The target is a PH domain-containing protein from Bacteria candidate phyla.

Target sequence, possibly one domain of the protein: MDVIKRTTGPETTNGSQWEVQLSVAPPPEWLEFFKQSGEASASATSPRPQRVVFDRASVVFKSDEDHVEQWIEAIDKWIASAEARYVMSLDEASRKRSLRLDDEARQRSRIQQLNDRFKNL

Starting nanobody, numbered sequentially along the chain: EVQLVESGGRLVRTGGSLRLSCAASGSTVNDYAVGWFRQAPGKEREVVALIIGNSDVTWHADFVKGRFTISRDNAKNTVYLQMNSLKPEDTAVYYCAALNSDRGKLYWGQGTQVTVSS

Modelled complex:
């Protein structure tokens, strides 16, 4: 059972680049929602989702030691926002699929009526 | 697969409070992202709040921040929505939904009606 969440604390080998792991590699649509999750920010040093790098389940950001906690809080918030938007997109896709199937059923019925109309020619 | 049953919806006055329950069976709520949605007459369904699996990470839509709180009771396999400072605009059918383990399907409850009178 795979919700998308952070599973590790931040780790670094150089004090400037930090890595956390997610529970699973996120799907591409989720990644787009993650990158859209940031608030407008006045500071160049503020965490921004566009500055996060994903490699499968690995999440990488650059920060000095003084801002790591701020980055982690932001990442957790963006994960939750991405999940919410992803859930909404699945609901929309399900509704569109149902409408398409209904329309296809009406088209099949109409095609059968047309074929019946002309079958004795 | 998970089955979800909502309860707790009723008529309340503006400014009142209400707690909705989403009881799950067939699977644990810890295995899912579980959320509350609402649909008012003539409007599209919208997400209200979400709780992520076995963590304390939650998300709330801006229109309910400060008023609604999602929570989980693992012993009862139940997700709650505490609704405070209710407004007539909150009138809707409230659904709980779970995102399944393959990330491609939502499981829905049948909904519970919340009506907020002026």

All structures and binding effects here are predictions from modelled interfaces, not measurements.

## Mutant 1: N54G+V57K

In the binder's CDR2, N54 hydrogen-bonds to target K5, and V57 grazes target D76 and A80. In the computational screen, N54G+V57K is predicted to weaken binding, so the starting design stays. The mutant has no reliable pose. Glycine removes a hydrogen-bonding side chain and lysine adds length and charge, but their effects cannot be separated.

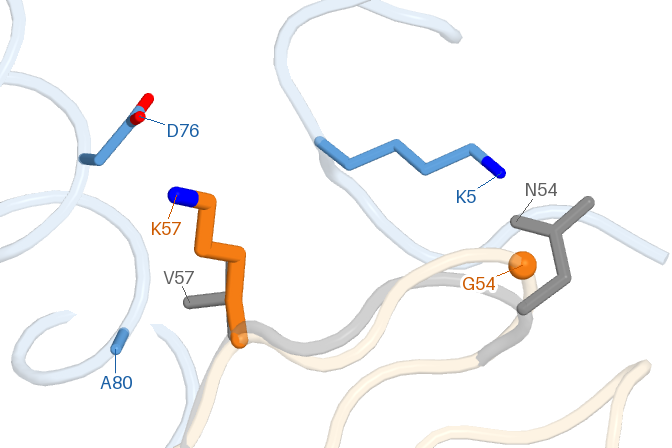
N54G+V57K is laid onto the earlier pose, with old side chains gray, new ones orange, and target K5, D76 and A80 blue. In every panel, a dashed line is a polar contact in that particular model; the description keeps to bonds found in a majority of the models.

## Mutant 2: L99F

Binder L99, in CDR3, rests against Y86, V87 and L90 on a target helix. Versus the best design so far, L99F is predicted to bind about equally well, and it is not kept. Phenylalanine holds target V87 and reaches V3 but leaves Y86 and L90, while binder V47 gains target A84. The exchange of hydrophobic contacts seems roughly even.

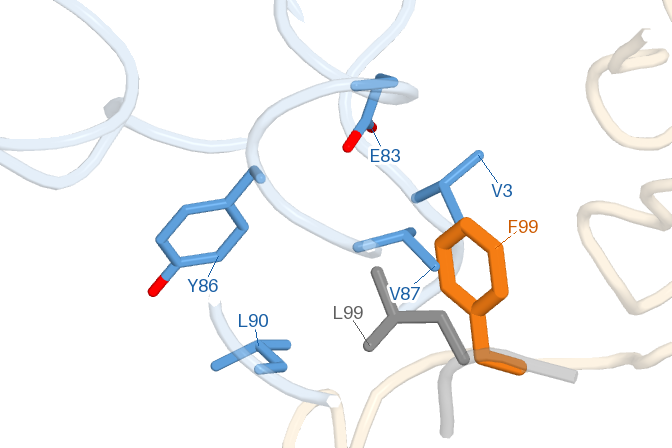
L99F is shown with target V3, E83, Y86, V87 and L90.

## Mutant 3: N54Y

Tyrosine replaces binder N54, the hydrogen-bond partner of target K5. Predicted binding after N54Y is on par with that of the best design so far, which stays in place. The ring lies against K5, perhaps making up for the lost bond. Other contacts shift both ways: binder V57 gains target A80, for example, while binder W59 loses target A80 and S81.

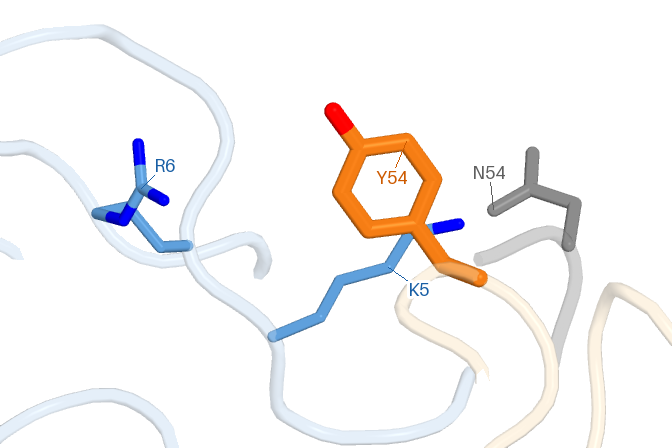
N54Y is shown with target K5 and R6.

## Mutant 4: D31V+W59N

Binder D31, in CDR1, skims target M1, D2 and V3, while W59, in CDR2, covers target A80, S81 and A84. After D31V+W59N, the nanobody is expected to bind much as before, and neither substitution is kept. V31 has no stable contact, and N59 only brushes target K77 and S81. The pose shifts, breaking the salt bridge from binder R45 to target D91. New contacts, including binder Y32 with target V3 and binder F37 with target M88, may offset the losses.

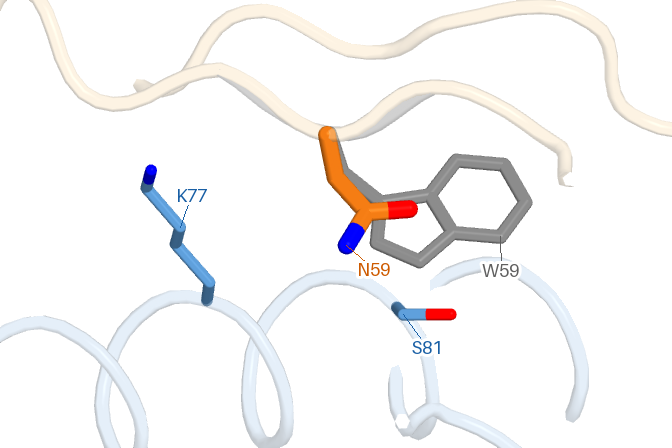
W59N is shown with target K77 and S81, with the old binder laid onto the new pose.

## Mutant 5: A33D+L99W

Binder A33, in CDR1, lightly touches target V3, and binder L99 sits on target Y86, V87 and L90. The screen predicts that A33D+L99W strengthens binding, and both substitutions are carried forward.

W99 keeps target V87 and hydrogen-bonds to target E83. D33 presses against target V3, though its negative charge lies close to E83. Binder F37 and L50 gain target M88 and A80, respectively, while the side chain of binder N54 loses its bond to target K5. Tryptophan offers a ring NH that leucine and phenylalanine lack, which is a plausible advantage, but neither substitution is tested alone.

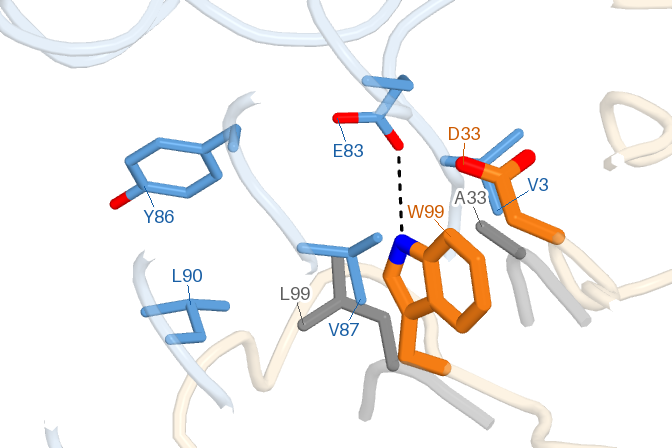
A33D+L99W is shown with target V3, E83, Y86, V87 and L90.

## Mutant 6: N54Q

Binder N54 now meets target K5 through a backbone hydrogen bond. Versus the best design so far, N54Q is predicted to bind better, and it is kept. Glutamine lies against K5. Its extra methylene may let it settle along the lysine while keeping a flexible, polar tip.

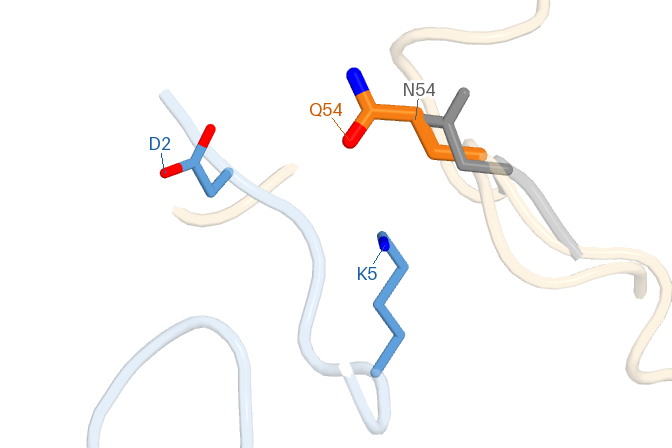
N54Q is shown with target D2 and K5.

## Mutant 7: G53A

Binder G53, in CDR2, makes glancing contact with target V3 and K5. Predicted binding after G53A is far worse than that of the best design so far, so glycine stays. Alanine only grazes K5, binder L50 loses target E83, and binder L106 loses target L90. These changes hardly explain so large a drop. The loop may need a backbone shape or close fit that only glycine allows.

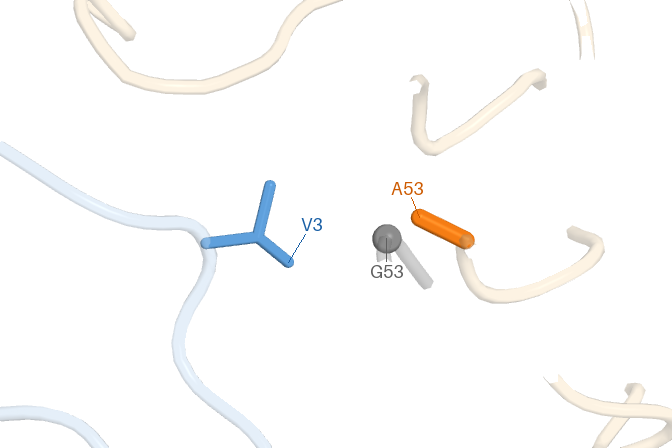
G53A is shown with target V3.

## Mutant 8: I52L+S101A

Binder I52, in CDR2, rests on target A80 and E83. Binder S101, in CDR3, contacts target M1 and D2, with a backbone-to-backbone hydrogen bond to D2. After I52L+S101A, the nanobody is expected to bind far more loosely, and the pair is dropped. No dependable pose emerges. Altered branching at 52 or the missing hydroxyl at 101 could be responsible, or both.

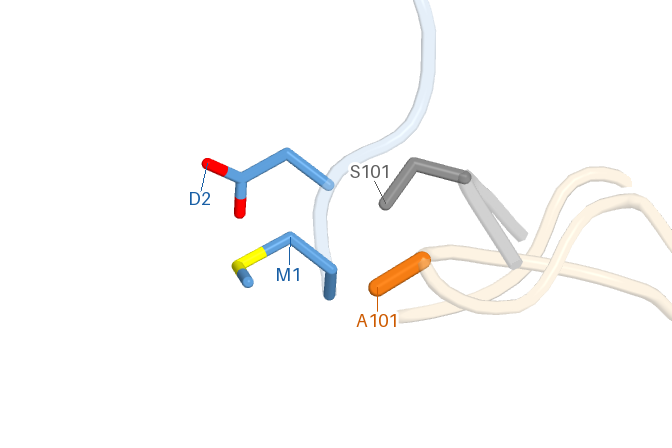
S101A is laid onto the earlier pose beside target M1 and D2.

## Mutant 9: S101K+R103D

Binder S101 lies against target M1 and D2. Nearby in CDR3, R103 contacts target I4, Y86 and L90 and forms a salt bridge with target E83. In the screen, S101K+R103D is predicted to weaken binding greatly, and it is not kept. The model cannot place this mutant with confidence. Aspartate could turn attraction to E83 into repulsion, and lysine may be too long for position 101.

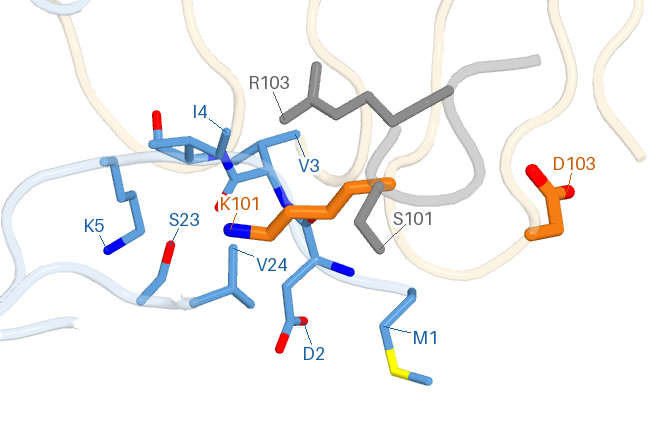
S101K+R103D is laid onto the earlier pose beside target M1, D2, V3, I4, K5, S23 and V24.

## Mutant 10: D33W

Binder D33 touches target V3 and E83, despite sharing the glutamate's charge. Versus the best design so far, D33W is predicted to bind far worse, so aspartate stays. Tryptophan touches the same residues, but the pose shifts. Binder R45 loses its salt bridge to target D91, and binder F37 and L50 lose target V87 and E83, respectively. A new salt bridge from binder K65 to target E39 apparently does not compensate. The ring's bulk probably costs more than removing the repulsion gains.

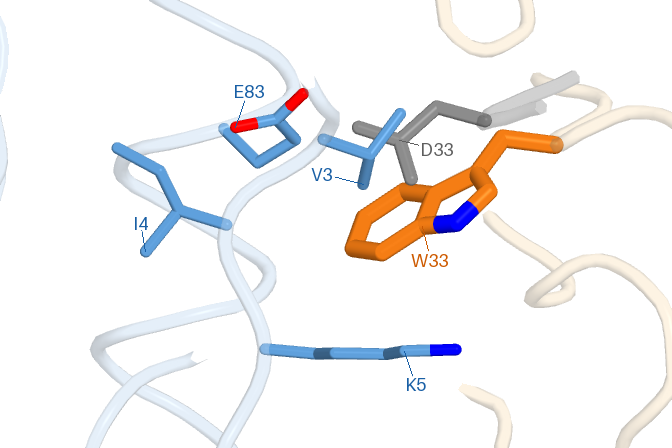
D33W is shown with target V3, I4, K5 and E83.

## Mutant 11: V57Y

Binder V57 now sits against target D76. Computed binding after V57Y is far worse than that of the best design so far, and valine is retained. Without a trustworthy pose, contacts cannot explain the result, though tyrosine may be too large to fit beside the target helix.

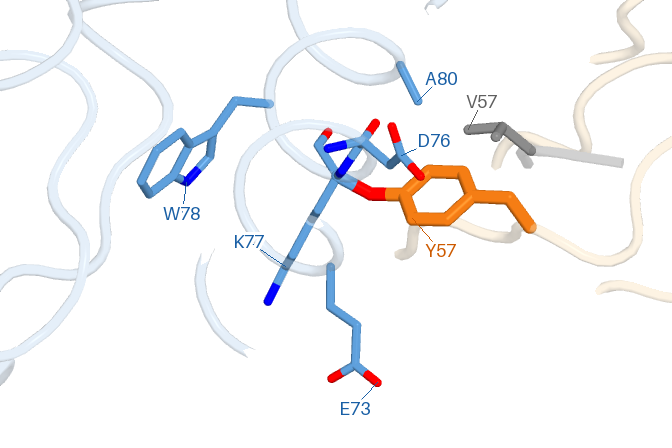
V57Y is shown with target E73, D76, K77, W78 and A80.

## Mutant 12: D102A

Binder D102, in CDR3, only brushes target M1. After D102A, the nanobody is predicted to bind tighter, and the substitution is carried forward.

Alanine rests on target D2, and the neighbouring contacts reorganize. Binder S101 gains target I4 and Y86 and a hydrogen bond to E83, while binder R103 gives up I4 and its salt bridge to E83. Removing a negative charge near target D2 probably lets the loop settle closer.

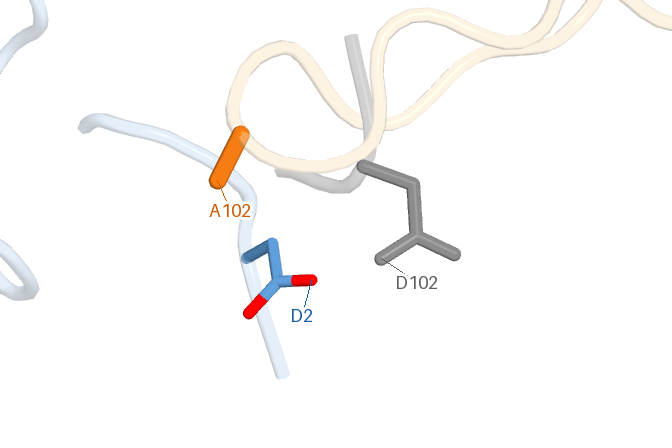
D102A is shown with target D2, with the old binder laid onto the new pose.

## Mutant 13: K105E

Binder K105, in CDR3, has no lasting contact with the target. The screen predicts that K105E strengthens binding, and it is kept.

Glutamate itself just grazes target L90. Elsewhere, binder W99 gains L90, binder V47 gains target A84, and binder N100 hydrogen-bonds to the backbone of target M1. Some contacts go, including a backbone hydrogen bond between binder Q54 and target K5. The benefit appears indirect, perhaps because reversing the charge changes how CDR3 sits.

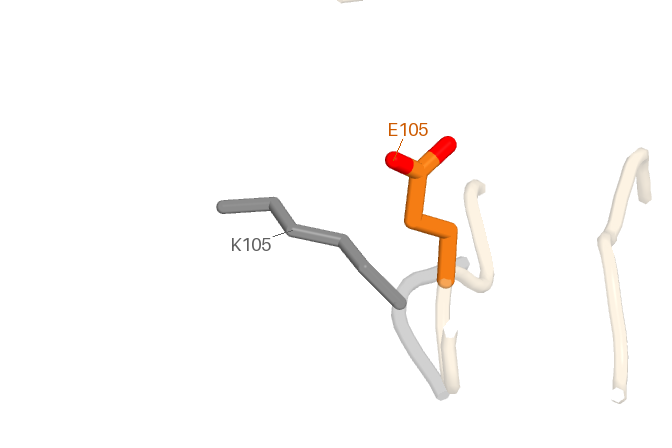
K105E is shown with no target residue close enough to draw.

## Mutant 14: I52F

Binder I52 still lies on target A80 and E83. Versus the best design so far, I52F is predicted to bind far worse, so isoleucine stays. Phenylalanine keeps both contacts and adds target I79, but binder L50, Q54 and V57 lose target A80, K5 and D76, respectively. The larger ring seems to prop the rest of CDR2 away from the surface.

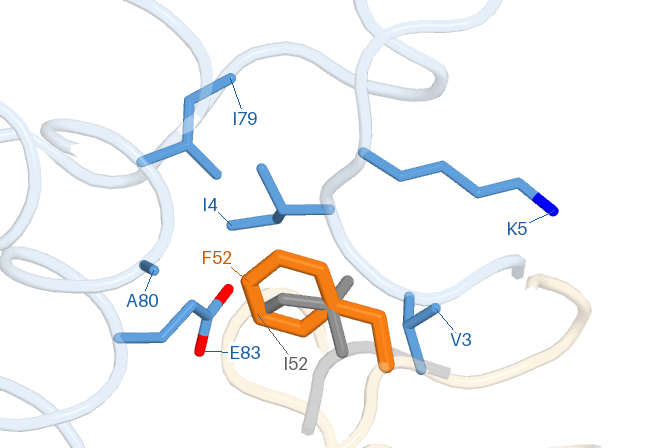
I52F is shown with target V3, I4, K5, I79, A80 and E83.

## Mutant 15: S101R

Binder S101 now hydrogen-bonds to target E83 and touches target Y86. Predicted binding after S101R is far worse than that of the best design so far, and serine is retained. The mutant has no reliable pose. Although arginine could in principle pair with E83, the space that holds serine is probably too tight for it.

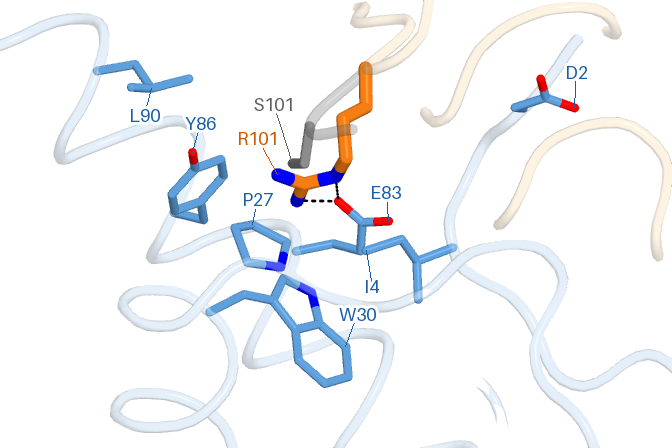
S101R is shown with target D2, I4, P27, W30, E83, Y86 and L90.

## Mutant 16: Q54H+S101K

Binder Q54 lies along target K5, and binder S101 engages target E83 and Y86. After Q54H+S101K, the nanobody is expected to bind far more loosely, and neither substitution is kept. It adopts a different pose in which neither new residue holds a contact. Crowding at 101 would agree with S101R, but histidine may also contribute.

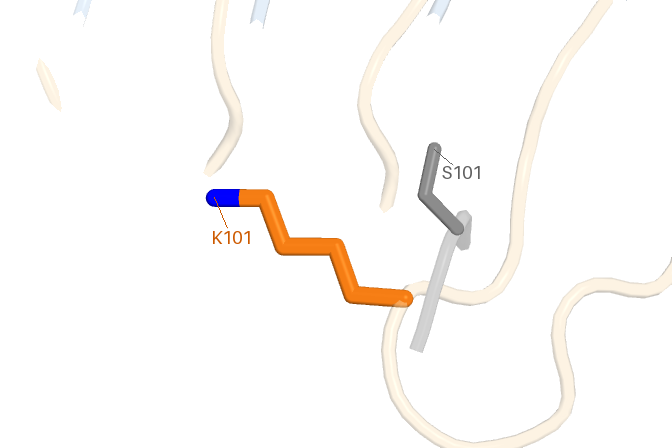
S101K is shown with the old binder laid onto the new pose and no target residue near enough to draw.

## The best design

The best design overall carries A33D+N54Q+L99W+D102A+K105E. It is predicted to bind far better than the start, and its interface is modelled with confidence.

Final sequence: EVQLVESGGRLVRTGGSLRLSCAASGSTVNDYDVGWFRQAPGKEREVVALIIGQSDVTWHADFVKGRFTISRDNAKNTVYLQMNSLKPEDTAVYYCAAWNSARGELYWGQGTQVTVSS

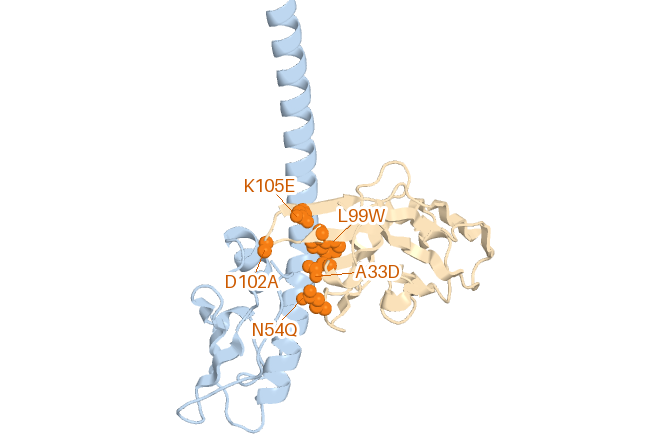
The final complex shows the target in pale blue and the binder in pale orange, with side chains that differ from the start as orange spheres.

## What this target wants from a binder

The predictions favor a largely hydrophobic face along the target's helical stretch from D76 to D91. Binder V57 meets target D76, and binder L50, I52 and W59 cover the patch around target A80, E83 and A84. Binder F37, V47, L106 and W108 extend the coverage through target V87, M88, L90 and D91, with W108 also hydrogen-bonding to D91. W59 appears less essential, since its replacement alongside D31V is tolerated.

At target E83, the favored design uses neutral hydrogen-bond donors: a large aromatic one at binder 99, which also covers target V87 and L90, and a small serine at binder 101. Against the target's N-terminal loop, the predictions favor glutamine at binder 54 for target K5, and a small, uncharged alanine at binder 102, which ends up against target M1, I4 and V24. They also prefer glutamate to lysine at binder 105, despite little direct contact.

The predictions argue against large aromatics at binder 33, 52 and 57, even a methyl group at 53, and long, positively charged side chains at 101. An added contact or an apparent charge match is a poor guide at these positions, where the favored side chains seem to be those that leave their neighbours seated on the target.